Substitutions in a minibinder against arsenate reductase

The target is arsenate reductase from unclassified Betaproteobacteria, possibly a single domain of it.

Target sequence: MNINLFGIKTCDKVRSATKWLIANKINYHFIDLKSRKLQDAEINIWLKKISWEKIINKNSSTWRALSDDDKLKIVDCKSAKNLIIKQPLVMKRPIIEFGQQLIVGFSEKNFEDTFR

Starting binder sequence: QLSITEQLYMAYMDYYHPKFKKQQKKEQKKRKKKGKEPLTEEEASELREEKLYVAEQEFYKIIRKLLQ

The two are predicted to dock like this:
Amino acid sequence: MNINLFGIKTCDKVRSATKWLIANKINYHFIDLKSRKLQDAEINIWLKKISWEKIINKNSSTWRALSDDDKLKIVDCKSAKNLIIKQPLVMKRPIIEFGQQLIVGFSEKNFEDTFR
Amino acid sequence: QLSITEQLYMAYMDYYHPKFKKQQKKEQKKRKKKGKEPLTEEEASELREEKLYVAEQEFYKIIRKLLQ
Repeated sequence: MNINLFGIKTCDKVRSATKWLIANKINYHFIDLKSRKLQDAEINIWLKKISWEKIINKNSSTWRALSDDDKLKIVDCKSAKNLIIKQPLVMKRPIIEFGQQLIVGFSEKNFEDTFR
Repeated sequence: QLSITEQLYMAYMDYYHPKFKKQQKKEQKKRKKKGKEPLTEEEASELREEKLYVAEQEFYKIIRKLLQ
């Protein structure tokens, strides 16, 4: 079963997630959000599995850099998707595809429950 | 098995990550003593990510010169 991990290697939670996967000898494909453009279809699939409010990281530097007017425009899946395509670092990281599951972020307990 | 470049990358980033975190904690203590609102750990982590990205770029510049 393929594991696709979307993020950037310098993010704390991505570092923790990849170290956990390596330590548990679980193979994964790393997809670098700074160098690979996200496809509309990928994001559509994600937003069917988790609400857009849970994917958007309002603590991110990317979100905080948005004007108040631009923040107010983010009110549904469509507006959230358009923002994510334009500025993928606004998302919580990592985003992990594992079979039909979507995992967001990292906790050791969640990874143990998911991959073990 | 991890490649040599991947092993060097992990060692390089494991060297800088705690240094940037410690430096940032010192800066947060100075802000608190001056009565300024400290950053949350999530905000601090996001800013640290930017510093680590610069370190990552320097790593690949070094590697390109060494491995030619």

Every structure and outcome here reflects a computed view of the interface, and none was measured at the bench.

1. The first mutant combined M13E, S45H, E46Y and E49T. On binder helix 1, M13 had grazed target T10 and R15. On helix 2, S45 had hydrogen-bonded to target D12, while E46 and E49 formed salt bridges with target R93, E46 also lying against S60 and E49 against the target's I8–C11 loop. The substitutions greatly reduced predicted affinity, leaving no reliable binding mode. Stripping the acidic partners from R93 may have contributed.

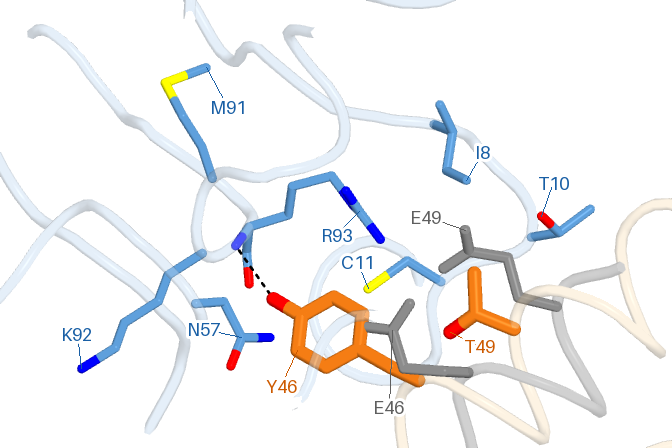
E46Y and E49T near target I8, T10, C11 and R93, with old side chains in gray, new ones in orange and target residues in blue. Each close-up shows one of several predicted models, with close polar atoms joined by dashes; some don't hold up in repeat predictions, and the text doesn't count them.

2. E46D, L47K, E49N and E50M shortened the glutamates facing target R93 and replaced L47, which had no lasting contact, and E50, which brushed target S61. This mutant was predicted to bind much worse. D46 still paired with R93 and hydrogen-bonded to the target's S61 backbone. N49 touched target T10 and the C11 backbone but no longer reached I8 or R93, and binder S45 let go of target D12. Insufficient reach at 49 was one plausible cause.

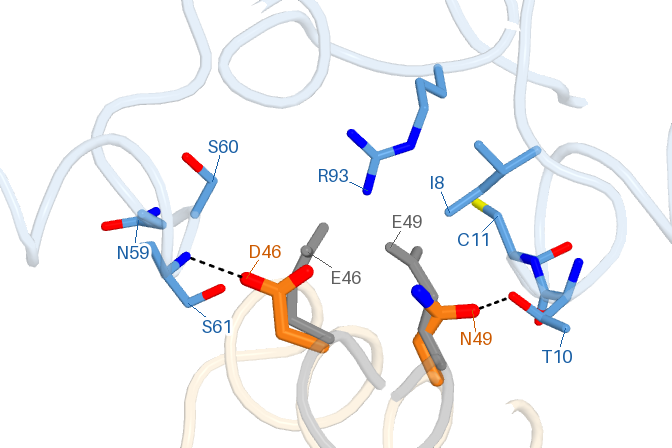
E46D and E49N beside target T10, C11, S61 and R93.

3. M13G, E43K, E46Q and E50Q came next. E43 had packed and formed a salt bridge with target R64, E46 had paired with target R93, and M13 and E50 had been peripheral. The mutant was predicted to be a far weaker binder than the incumbent and could not be placed with confidence. It had shed negative charge opposite a basic surface, and glycine might also have loosened helix 1.

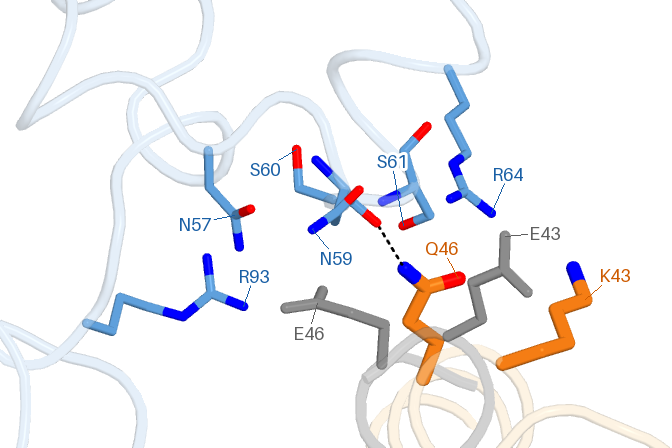
E46Q and E43K with target S60, S61, R64 and R93.

4. E46R alone reversed the charge of the residue lying against target S60 and R93. Predicted binding deteriorated. The arginine packed along target S60, S61 and R64, but lacked the salt bridge and brought its positive charge close to R64, against which binder E43 no longer packed. Repulsion likely outweighed the added packing.

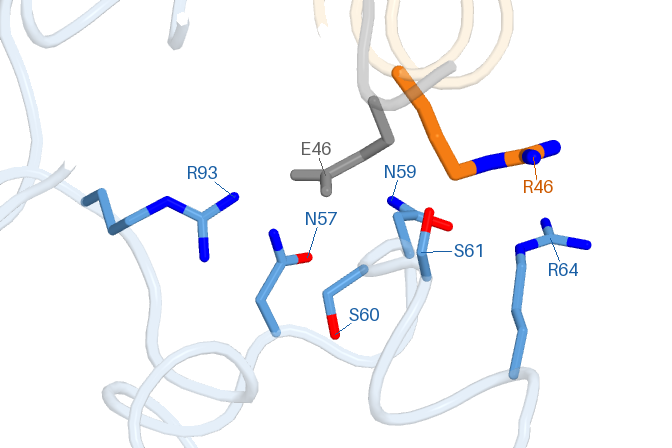
E46R among target S60, S61, R64 and R93.

5. This mutant carried Y9F, D14A, H17R and Y53R. Binder Y9 had rested on target K9, and Y53 on target K34. D14 had formed salt bridges with target R15 and K19, while H17 hydrogen-bonded to D12 and packed on R15 in the same target helix. The modelled association weakened sharply. F9 kept its packing, but A14 touched nothing consistently. R17 paired with target D12 while crowding R15, and R53 hydrogen-bonded to target S61 while approaching R93. Lost charge pairing and new repulsion probably outweighed the gains, which included a salt bridge from binder E56 to target K34.

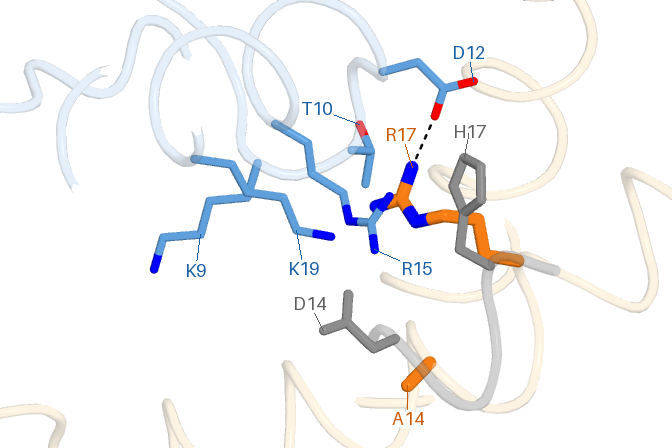
H17R and D14A facing target D12, R15 and K19.

6. Y9D, M13E, E43W and Y53A replaced the tyrosines lying on target K9 and K34, the marginal M13, and the glutamate paired with target R64. The computed verdict was a severely impaired binder with no dependable placement. Lost aromatic packing and the missing R64 salt bridge were both candidate explanations.

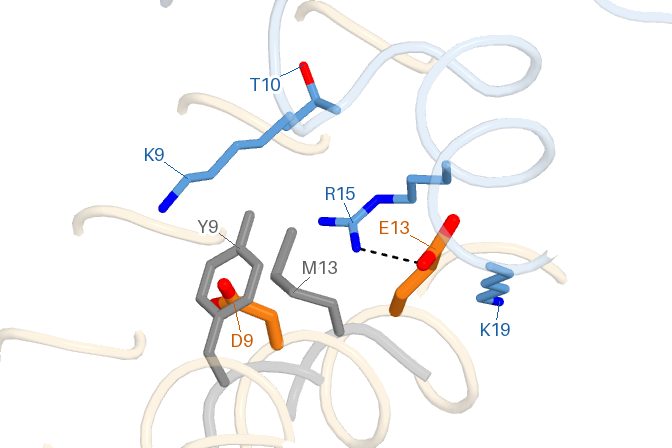
M13E and Y9D near target K9, T10, R15 and K19.

7. Y53Q by itself removed the ring that leaned on target K34. The substitution was about neutral for predicted affinity, and the incumbent was retained. Q53 settled against target T10, while binder E46 picked up a hydrogen bond to target N57 and packing on N59. The tyrosine's contact thus appeared replaceable.

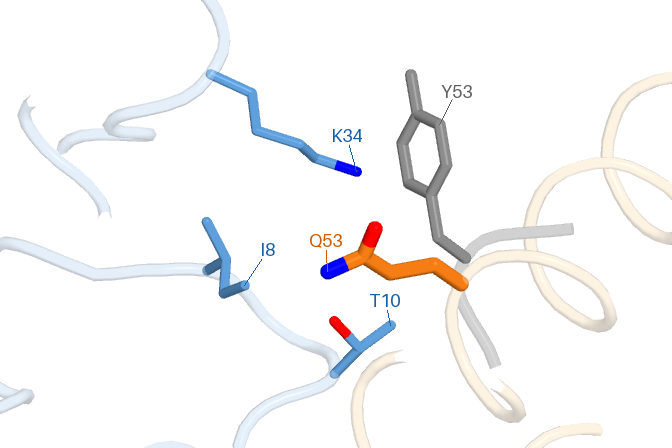
Y53Q with target I8, T10 and K34.

8. H17Y enlarged the helix 1 ring that hydrogen-bonded to target D12 and lay against R15. The mutant was predicted to bind worse. Tyrosine preserved those interactions and added packing on D12, so the contacts did not explain the decline.

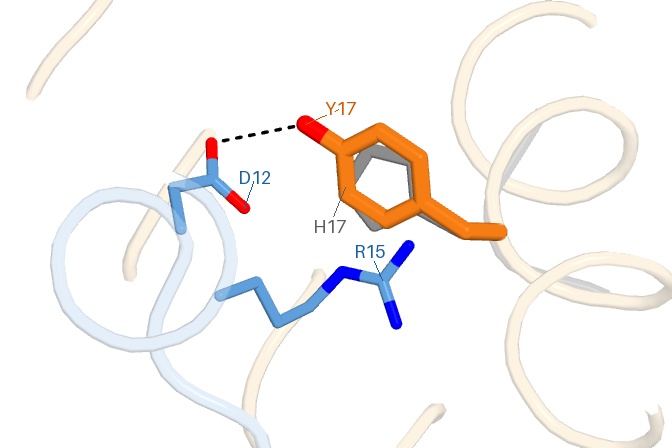
H17Y beside target D12 and R15.

9. S45K exchanged the small serine hydrogen-bonded to target D12 for a long, positive side chain. It was expected to be a much weaker binder, and no convincing complex emerged. Although lysine could in principle pair with aspartate, there may have been too little room, particularly with target K13 nearby.

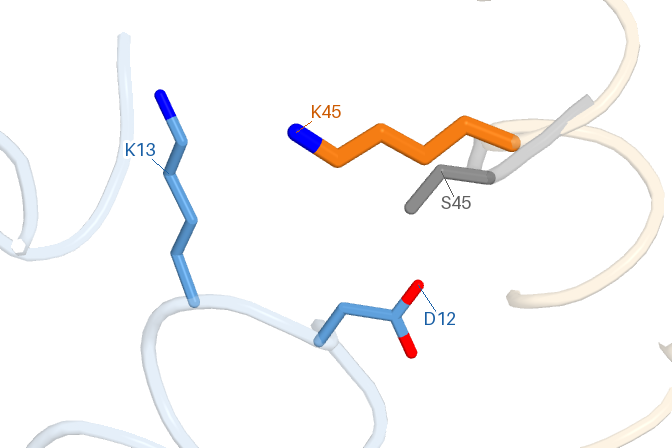
S45K near target D12 and K13.

10. E42L, E43D, S45L and E46N altered one stretch of helix 2. E42 had packed on and hydrogen-bonded to target N59, while E43, S45 and E46 had engaged target R64, D12 and R93, respectively. Predicted binding fell steeply, with no settled orientation. Leucine side chains cannot hydrogen-bond, and the shorter residues may have fallen short of the arginines, but the effects were inseparable.

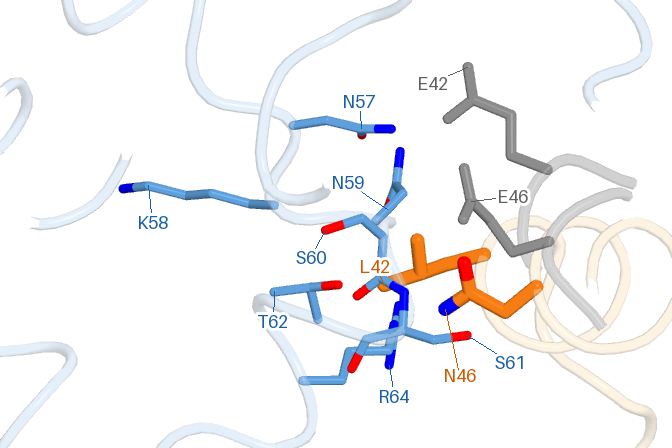
E46N and E42L, overlaid on the earlier design's pose, with target N57, N59, S60, S61 and R64.

11. R48H replaced the helix 2 arginine that formed a salt bridge with target D12. Relative to the incumbent, the modelled association weakened drastically, and the binder's position became uncertain. Histidine is shorter and mostly uncharged, so this single substitution suggested that a long, positive partner for D12 mattered greatly.

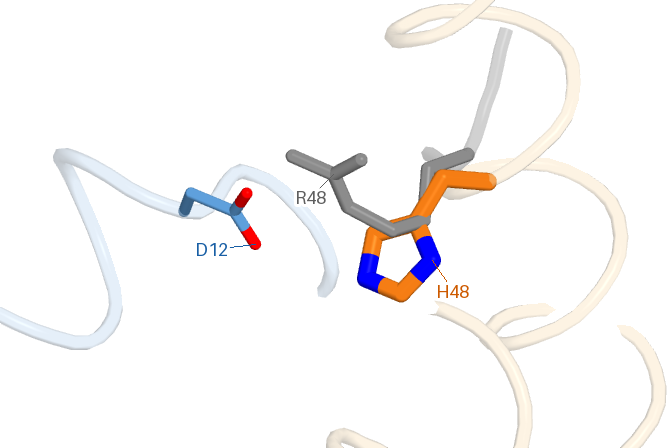
R48H opposite target D12.

12. M13K, E42N, E49R and Y53L changed the lightly engaged M13, the residues touching target N59 and K34, and the glutamate spanning the target's I8–C11 loop and R93. The prediction was a badly impaired binder without a credible docking arrangement. An arginine facing R93 was the obvious suspect, though it was not tested alone.

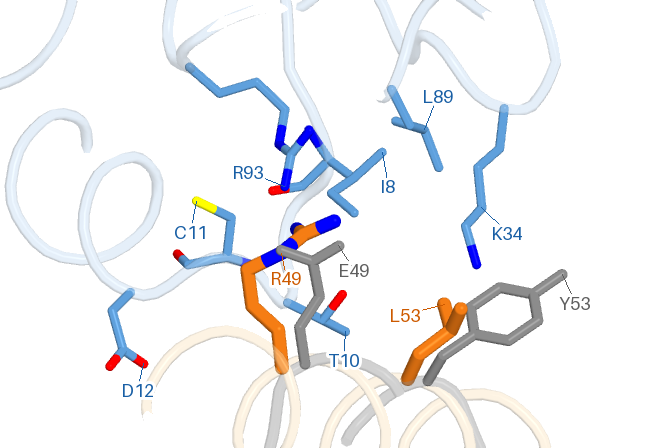
E49R and Y53L, superposed on the earlier design's pose, with target T10, C11, K34 and R93.

13. E43K, L47Q, E49R and L52F reversed the charges paired with target R64 and R93, changed the noncontacting L47, and enlarged the leucine resting on target T10. The substitutions cut predicted affinity heavily and gave no trustworthy complex. Positive residues opposite the target's arginines probably repelled them, and the phenylalanine's contribution remained unknown.

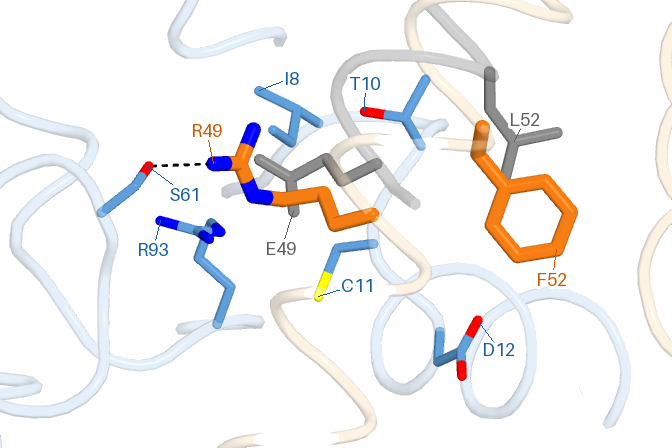
E49R and L52F around target I8, T10, C11 and R93.

14. E42Q removed the charge, while keeping the length, of the residue that packed on and hydrogen-bonded to target N59. This mutant was predicted to bind better, and it became the incumbent. Q42 hydrogen-bonded to target N57 and packed on N59 and S60. Binder E46 gained packing and a hydrogen bond at target S61, and E49 made a backbone hydrogen bond with target T10. Meanwhile, the S45–D12 hydrogen bond, the E46–R93 salt bridge and E43's packing on R64 disappeared. The neutral amide seemed to let helix 2 seat more favorably against this polar loop.

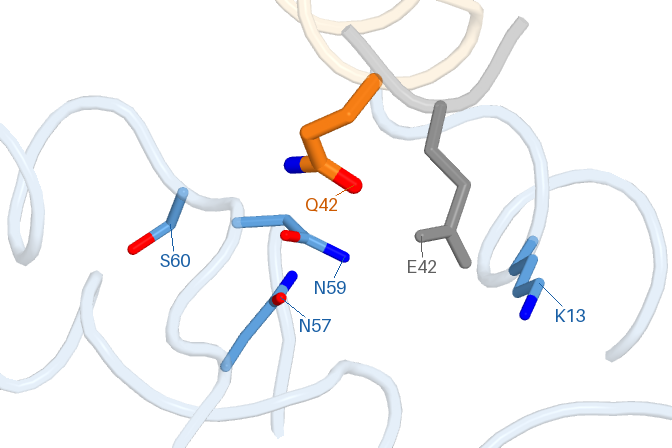
E42Q beside target N57, N59 and S60.

15. L2I, D14E, R48K and E49Y were added to the E42Q incumbent. L2, in the binder's N-terminal loop, had touched target I22. D14 had paired with target R15 and K19, R48 with D12, and E49 with R93 beside the I8–C11 loop. The mutant was predicted to be a far weaker binder and lacked a well-defined placement. Tyrosine may have been too bulky at 49, or the salt bridges may have needed their original geometry as well as their charges.

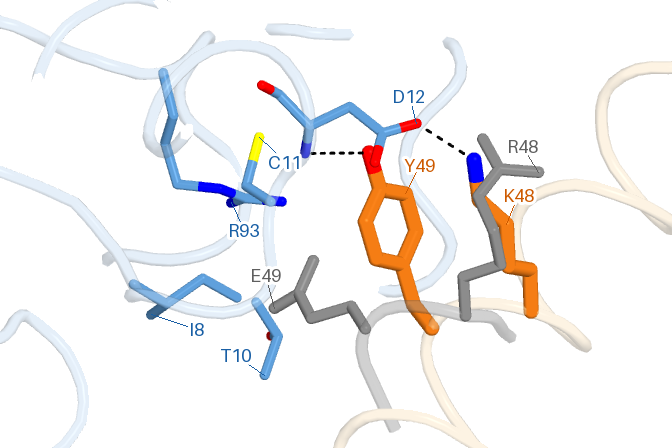
E49Y and R48K with target T10, C11, D12 and R93.

16. Y9E put an acid in place of the binder ring packed against target K9. Computed binding deteriorated greatly, even though E9 formed a salt bridge with that lysine. Binder S45 and E46 regained their original partners, target D12 and R93, while Q42 lost target N57 and S60, and E46 lost the S61 backbone. Aromatic packing apparently supported the newer seating in a way that a charge pair could not.

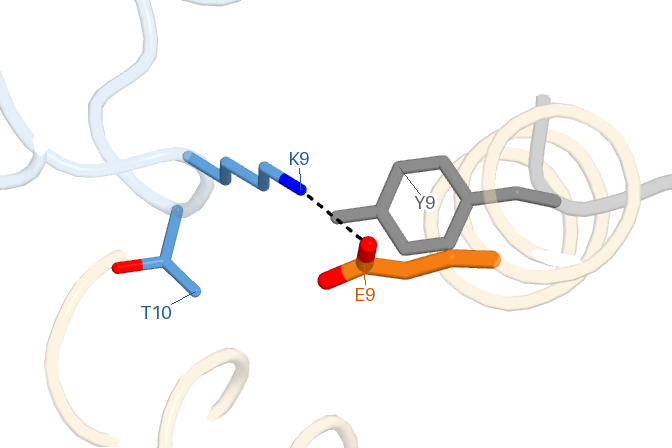
Y9E next to target K9 and T10.

17. T5I, K30E, A44I and E49Q changed T5, K30 and A44, none of which consistently touched the target, along with the glutamate engaging the target's I8–C11 loop and R93. The predicted association strengthened, and this mutant became the incumbent. Q49 kept the backbone hydrogen bond with target T10 and the packing on T10 and C11, lost I8, and met R93 through a hydrogen bond instead of a salt bridge. Length and polarity therefore seemed sufficient at 49. The other new residues stayed clear of the target but could have acted through the fold or overall charge, so no one substitution could be credited.

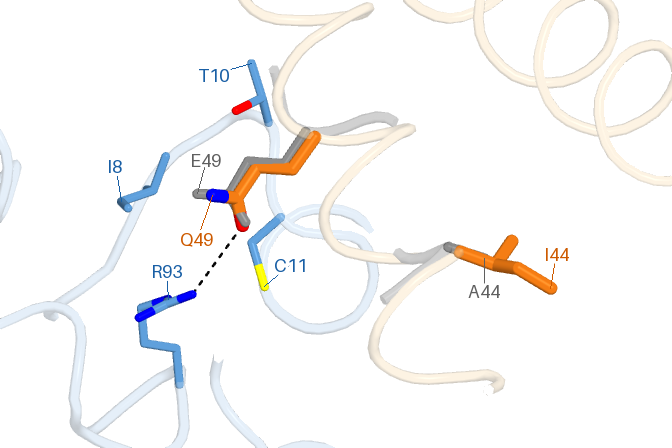
E49Q and A44I, with target I8, T10, C11 and R93.

The best design overall was mutant 17, which carried T5I, K30E, E42Q, A44I and E49Q. Its interface was modelled with confidence, and its predicted binding was far better than that of the starting design.

Final binder sequence: QLSIIEQLYMAYMDYYHPKFKKQQKKEQKERKKKGKEPLTEQEISELRQEKLYVAEQEFYKIIRKLLQ

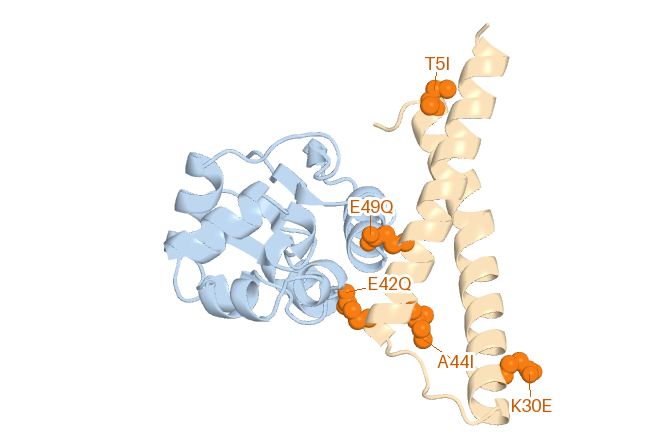
The whole final complex, with the target in pale blue, the binder in pale orange and side chains differing from the start as orange spheres.

On binder helix 1, the predictions favored an aromatic residue at 9 against target K9, aspartate at 14 for target R15 and K19, and histidine at 17 for target D12 and R15. Binder L2 and M10 supplied hydrophobic packing on target I22. On helix 2, they favored glutamine at 42 against target N59 and S60, glutamate at 43 for target R64, glutamate at 46 for target S60 and S61, a small residue at 45, and arginine at 48 for target D12. Position 49 suited a glutamine or glutamate long enough to span target T10, C11 and R93, with binder L52 and E56 also resting on T10, while 53 tolerated glutamine. The preferences at 14, 43 and 49 rested only on contacts and combined substitutions.

The predictions disfavored positive charge facing the target's arginines, lysine at 45, tyrosine at 17, histidine at 48, and trading the ring at 9 for an acid. Salt bridges alone were a poor guide on this largely basic surface, where neutral amides of the same length could serve in place of glutamates at 42 and 49.